The target is a DUF4406 domain-containing protein with this sequence: MSKTIFISQPMGGLSDEQVLQERTAAISKAKALLGEDVAPLETFFDDFGPAAKPLDYLARSIEFLAKADVAIFAPGWKNARGCRIEHQCAEDYGIPVMEV

Its binding site spans helices and loops, mixing hydrophobic and charged side chains. The binder is a nanobody that starts as: EVQLVESGGGVVQPGRSLRLSCAASGFTFSDRTMHWVRQAPGKGLEWIGNINKEGSTDYNPSLKSLVTISRDDSTNTLYLQMNSLRAEDTAIYYCARPNLGGYGSDNPGPGSWYWGKGTLVTVSS

Predicted complex (target, then binder):
Amino acid sequence: MSKTIFISQPMGGLSDEQVLQERTAAISKAKALLGEDVAPLETFFDDFGPAAKPLDYLARSIEFLAKADVAIFAPGWKNARGCRIEHQCAEDYGIPVMEV
Amino acid sequence: EVQLVESGGGVVQPGRSLRLSCAASGFTFSDRTMHWVRQAPGKGLEWIGNINKEGSTDYNPSLKSLVTISRDDSTNTLYLQMNSLRAEDTAIYYCARPNLGGYGSDNPGPGSWYWGKGTLVTVSS
Repeated sequence: MSKTIFISQPMGGLSDEQVLQERTAAISKAKALLGEDVAPLETFFDDFGPAAKPLDYLARSIEFLAKADVAIFAPGWKNARGCRIEHQCAEDYGIPVMEV
Repeated sequence: EVQLVESGGGVVQPGRSLRLSCAASGFTFSDRTMHWVRQAPGKGLEWIGNINKEGSTDYNPSLKSLVTISRDDSTNTLYLQMNSLRAEDTAIYYCARPNLGGYGSDNPGPGSWYWGKGTLVTVSS
């Protein structure tokens, strides 16, 4: 039985390759620390149109956070506005937090 | 390097149909949602629609009866079928792929997306 995980990671100023590398690392660390298989939520939201605002992305991100068994916060999350908000939401609404 | 090359534009008469193509390279096309966007002369960008990796489409409500988006993952090609063309459909048509950003952080906006150079469609009698 796998745990559903939500991954919060900084993305600003990073290439697609860097974002993917950090995602893979966060998943690997989460699996190691949890001691079981993990099922990451698919949160690379690419279906918004070009007029979408950052708050639209954050709203959908929080919807996915609500589905998680554990919220995983990648290195550098404290420096990313969206990650800080997701972290506060996880703490305030009782989603277990793991900082990797 | 990500490349998107649109083709199939040209001059067409009102009421006719046209199919545009977008050849993609430099990424795993079958894993990504793709978008069509157009820009009429002197206007801002107008989103046409998208198609996700499973083949599900979503359209601008004002255009949904006139357009169909499809993809061929074996040839890394995105298509836009346009029917019953009108003069107001004159525009540069772009295919575009969003970057991976926007989740959990600041979204840098459509300028950070990968864009083709566009193909001009002129609807004129």

Numbering runs sequentially along each chain, without an antibody scheme. All structures and outcomes here are computed, so experiments might show something different.

## Mutant 1

Q: Binder N99 grazes target D16, while binder Y103 contacts target M11, T43, F45 and S61 and hydrogen-bonds to I7's backbone. What follows from two CDR3 edits, N to Y at position 99 and Y to L at position 103?

A: The pair is predicted to strengthen binding, and both are kept. The pose shifts: L103 meets target F44, F45, D46 and Y57, while Y99 only brushes L14 and D16. Binder D106 gains a hydrogen bond to target G82, and binder R32 loses its salt bridge to target D16. Leucine may fit the aromatic patch better, but this mutant cannot separate the edits.

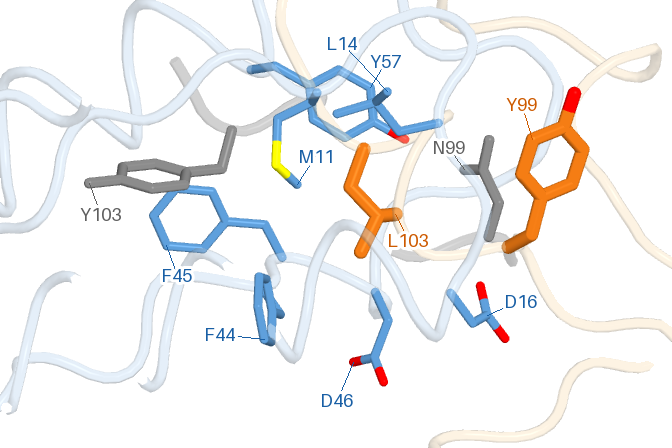
N to Y at position 99 and Y to L at position 103 near target D16, F44, F45 and Y57, with old side chains gray, new ones orange and target residues blue. These views use one predicted model apiece and draw its polar contacts as dashes; only those that persist from model to model count as bonds in the text.

## Mutant 2

Q: Binder L103 rests on target F44, F45, D46 and Y57. What does L to M at position 103 do?

A: The mutant is predicted to bind worse, so leucine stays. Methionine adds a backbone hydrogen bond with target F45 but loses Y57, suggesting that branched leucine spans this patch better.

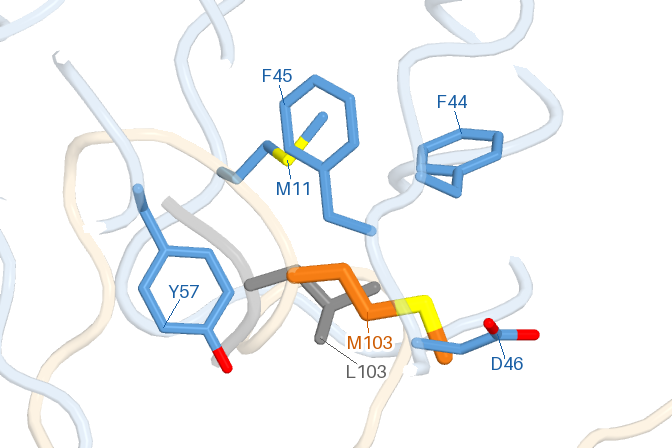
L to M at position 103, with target F44, F45, D46 and Y57.

## Mutant 3

Q: Binder G101, in CDR3, skims target M11 through L14, D16 and V19. How does G to V at position 101 fare?

A: It is predicted to weaken binding and is dropped. Valine only grazes target M11, and binder S105 loses its contacts with target P54 and R81. A branched side chain may crowd the loop.

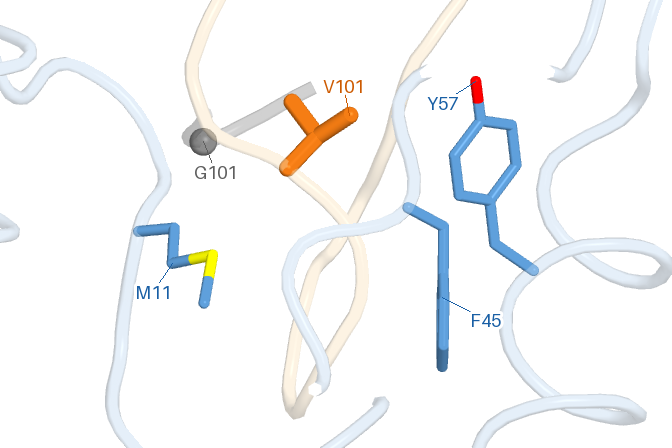
G to V at position 101, with target M11, F45 and Y57.

## Mutant 4

Q: Binder L100, in CDR3, lies against target D16, V19, L20 and F44, its backbone hydrogen-bonded to D16. What about L to I at position 100?

A: Worse binding is predicted, and leucine remains. Isoleucine keeps those contacts, but the pose shifts: binder Y99 gains target M11 and L14, while binder L103 loses target F45 and D46. Branching nearer the backbone probably displaces the neighbors.

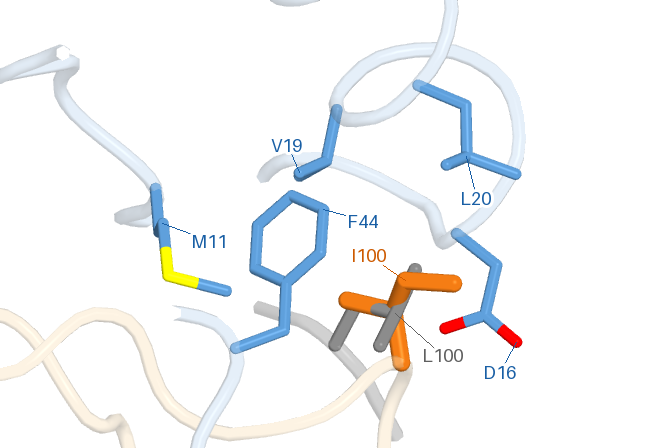
L to I at position 100, with target D16, V19, L20 and F44.

## Mutant 5

Q: Binder L100 holds target D16 through its backbone and covers the adjacent hydrophobic patch. What happens with L to P at position 100?

A: The edit is predicted to destabilize the complex and is discarded. In a shifted pose, proline touches target D16 but loses the hydrogen bond, along with V19, L20 and F44. Its missing backbone NH and shorter reach are likely causes.

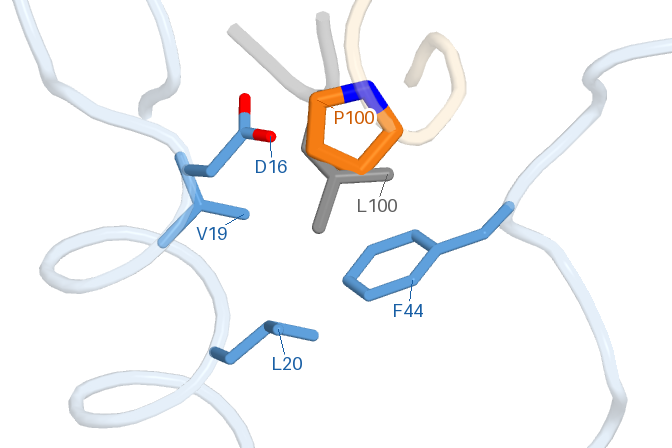
L to P at position 100, with target D16, V19, L20 and F44.

## Mutant 6

Q: Binder G101 lightly touches the target loop around M11 and L14. What comes of G to P at position 101?

A: This mutant is predicted to bind far worse, so glycine stays. No reliable pose emerges, leaving no contacts to interpret. Proline may forbid a backbone shape that CDR3 needs.

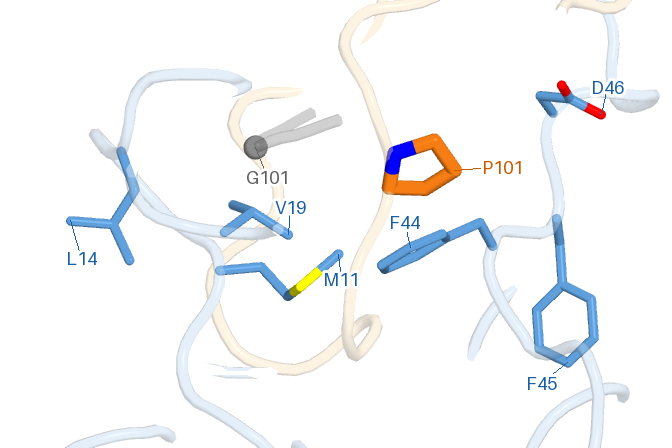
G to P at position 101, overlaid on the earlier pose, with target M11, L14 and V19.

## Mutant 7

Q: Binder D106 forms a salt bridge with target R81 and a hydrogen bond to G82's backbone; binder Y114 grazes target D16. What do D to E at position 106 and Y to F at position 114, both in CDR3, do together?

A: Predicted binding is about unchanged, and neither is kept. E106 rests on target R81 without either polar link, F114 still grazes target D16, and binder S105 loses contacts. These losses do not explain the level outcome.

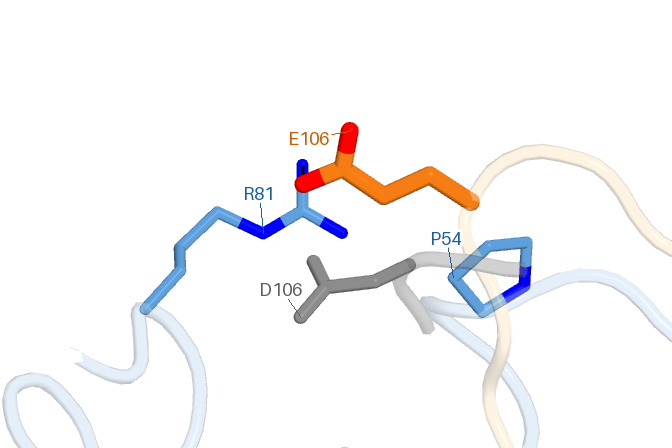
D to E at position 106, with target P54 and R81.

## Mutant 8

Q: Binder G104, in CDR3, just reaches target M11 and Y57. How does G to N at position 104 fare?

A: It is predicted to stabilize the complex and joins the best design so far. Asparagine settles against target M11, probably filling space that glycine leaves open. Binder S105 trades target P54 for Y57, and binder D106 adds a hydrogen bond to target R81's backbone.

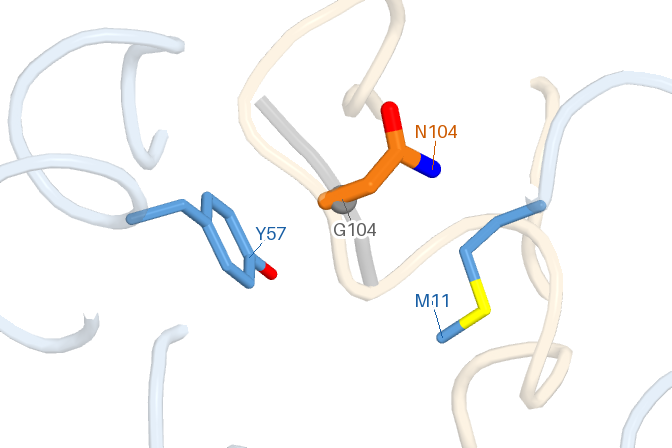
G to N at position 104, with target M11 and Y57.

## Mutant 9

Q: Binder S105, in CDR3, contacts target Y57 and L58, and its backbone hydrogen-bonds to R81. What about S to G at position 105?

A: Binding is predicted to weaken, so serine stays. Glycine only brushes target P54, Y57 and R81. Removing the side chain likely costs packing and loosens the loop.

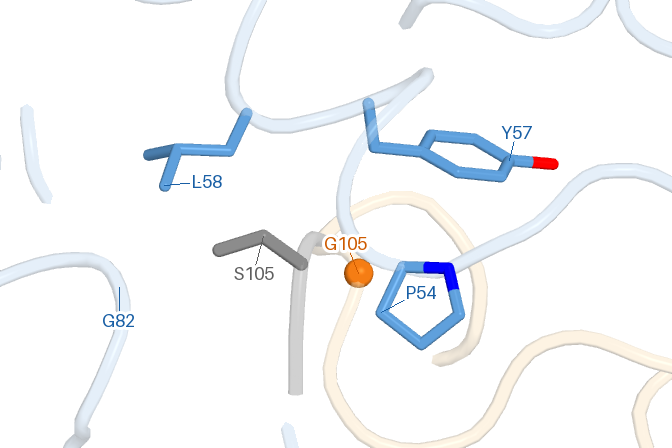
S to G at position 105, with target P54, Y57 and L58.

## Mutant 10

Q: Binder L100 covers target D16, V19, L20 and F44. What does L to N at position 100 bring?

A: It is predicted to weaken binding greatly and is dropped. Asparagine adds a hydrogen bond to target D16's backbone but loses L20 and F44. The extra polar link apparently cannot replace hydrophobic packing.

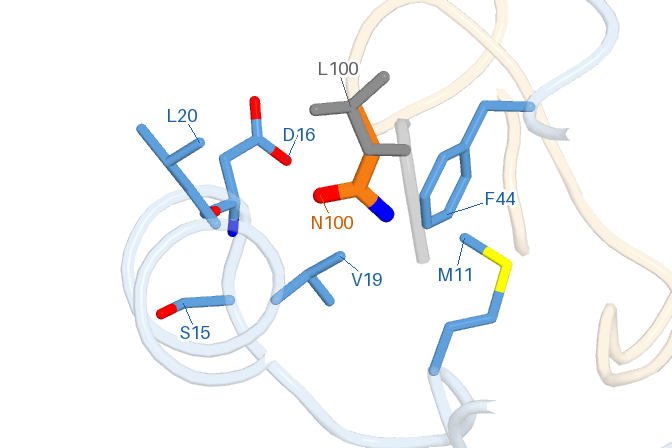
L to N at position 100, with target D16, V19, L20 and F44.

## Mutant 11

Q: In CDR3, binder S105 meets target Y57, L58 and R81, and binder P108 meets target P54 and Y57. What follows from S to Y at position 105 with P to M at position 108?

A: The mutant is predicted to bind worse, and neither edit stays. Y105 touches target P54 and L58 but loses the R81 hydrogen bond, while M108 keeps only P54. Both lose target Y57, perhaps through added bulk, though neither can be blamed alone.

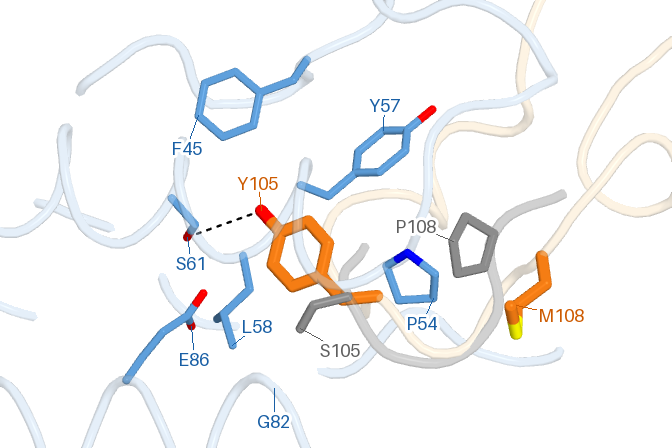
S to Y at position 105 and P to M at position 108, with target P54, Y57 and L58.

## Mutant 12

Q: Binder L103 contacts target F44, F45, D46 and Y57. What does L to Y at position 103, restoring the starting residue, do?

A: The reversal is predicted to destabilize the complex, so leucine remains. Tyrosine retains only target Y57, and its ring may be too large here. This supports leucine's own contribution in the present design, while that of binder Y99 remains unknown.

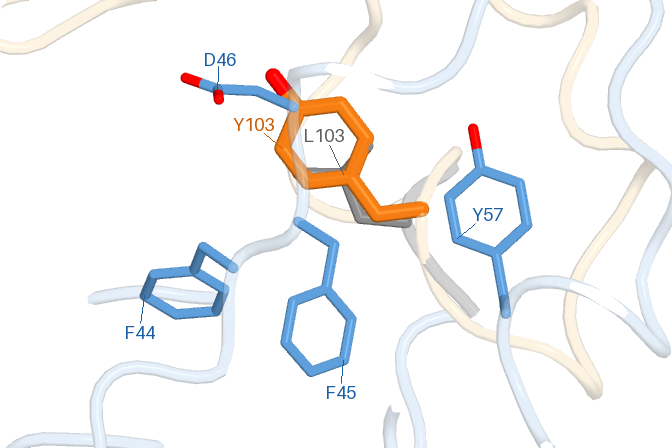
L to Y at position 103, with target F44, F45, D46 and Y57.

## Mutant 13

Q: Binder H35, in CDR1, hydrogen-bonds to target D46's backbone and leans on D47. How does H to K at position 35 fare?

A: Far worse binding is predicted, and histidine stays. The mutant has no trustworthy pose, so contacts offer no explanation. Histidine's compact shape may matter more than a positive charge near these aspartates.

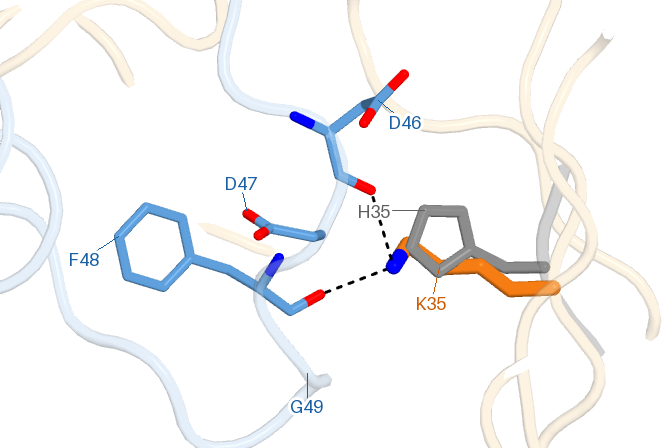
H to K at position 35, with target D46, D47, F48 and G49.

## Mutant 14

Q: Binder G101 skims target M11, G12, L14, D16 and V19. What happens with G to S at position 101?

A: The mutant is predicted to bind better and becomes the best design so far. Serine nestles against target M11, although binder D106 loses some packing with target R81. It seems small enough to add contact without valine's bulk or proline's rigidity.

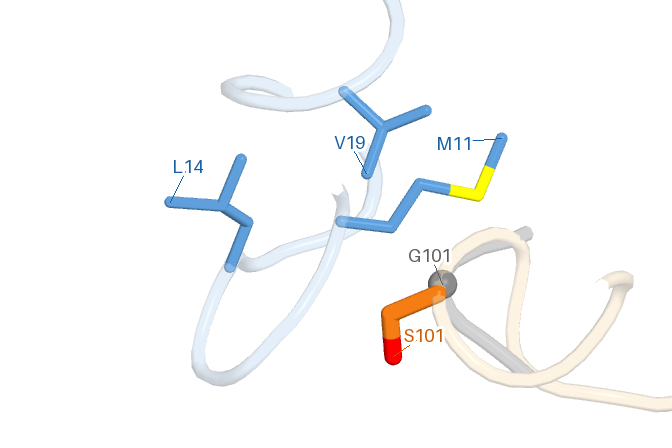
G to S at position 101, with target M11, L14 and V19.

## Mutant 15

Q: Binder D106 has a salt bridge to target R81 and hydrogen bonds with R81 and G82. What about D to L at position 106?

A: It is predicted to weaken binding and is set aside. Leucine merely brushes target P54 and R81. Salt bridges appear elsewhere, including binder R32 to target D46, but apparently cannot offset the lost polar links.

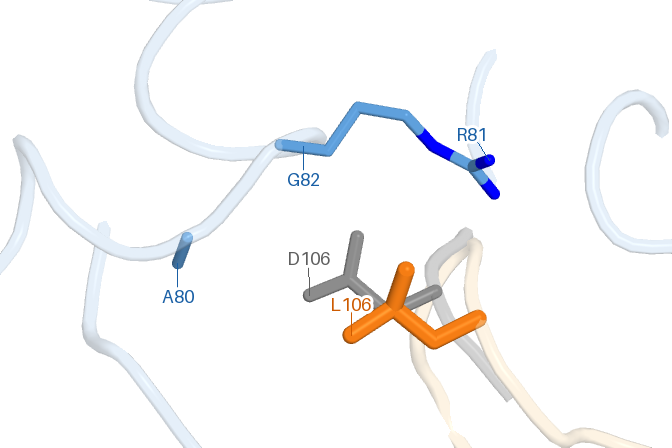
D to L at position 106, with target A80, R81 and G82.

## Mutant 16

Q: Binder T33, in CDR1, rests on target D46 and hydrogen-bonds to it through backbone and side chain. What does T to H at position 33 do?

A: The edit is predicted to destabilize the complex, so threonine stays. Histidine still hydrogen-bonds to target D46 and also reaches D47, but the backbone bond disappears. The larger ring may hold the binder's backbone away.

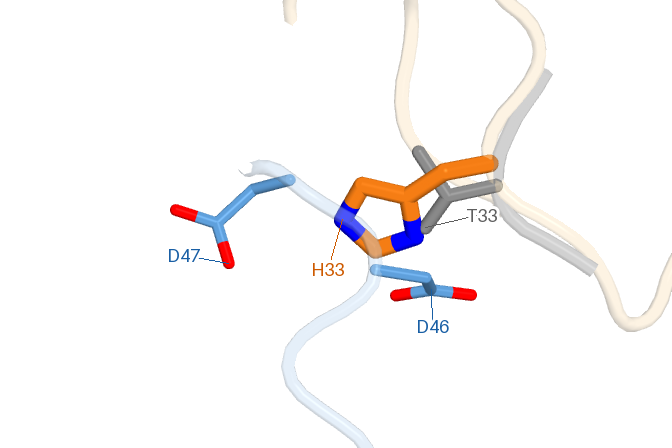
T to H at position 33, with target D46 and D47.

## Mutant 17

Q: Binder D106 makes polar links to target R81 and G82. What comes of D to W at position 106?

A: The mutant is predicted to bind far worse, and aspartate remains. Tryptophan only grazes target P54 and R81. Like leucine it gives up the charge pairing, and its bulk may add a further penalty.

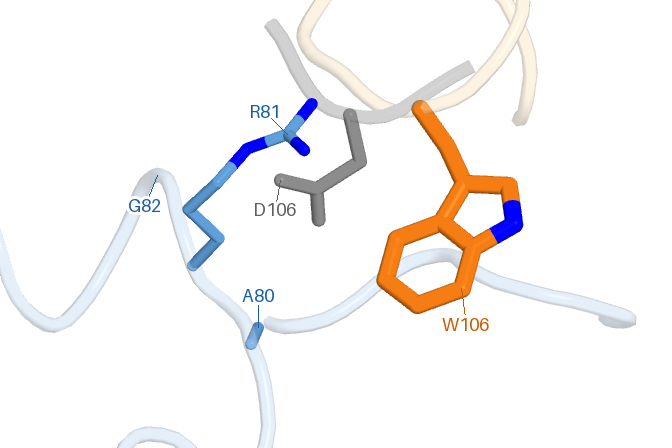
D to W at position 106, with target A80, R81 and G82.

## What the predictions favor

The best design overall is mutant 14: EVQLVESGGGVVQPGRSLRLSCAASGFTFSDRTMHWVRQAPGKGLEWIGNINKEGSTDYNPSLKSLVTISRDDSTNTLYLQMNSLRAEDTAIYYCARPYLSGLNSDNPGPGSWYWGKGTLVTVSS

It carries N to Y at position 99, G to S at position 101, Y to L at position 103 and G to N at position 104. It is predicted to bind far better than the start, with a confidently modelled interface.

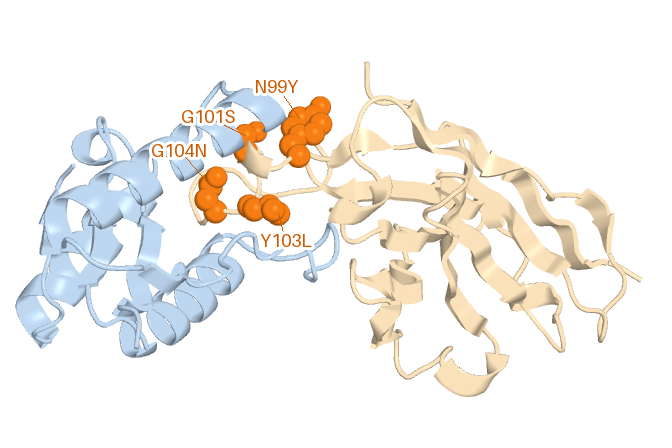
The final complex, with the target pale blue, the binder pale orange and changed side chains as orange spheres.

The predictions favor leucine at binder position 100, against target V19 and L20, and at 103, against target F44, F45 and Y57. Beside target M11, they prefer serine at binder position 101 and asparagine at 104 over glycine. Binder S105 and P108 cover the target's helical patch at P54, Y57 and L58, while binder P110 and W113 lie against target P50.

The modelled polar anchors are binder D106 with target R81 and G82, binder T33, H35 and N50 with target D46 and D47, and binder R97 with target D16. On the binder, the predictions argue against proline at 100 or 101, isoleucine or asparagine at 100, valine at 101, methionine or tyrosine at 103, glycine at 105, hydrophobic residues at 106, histidine at 33 and lysine at 35.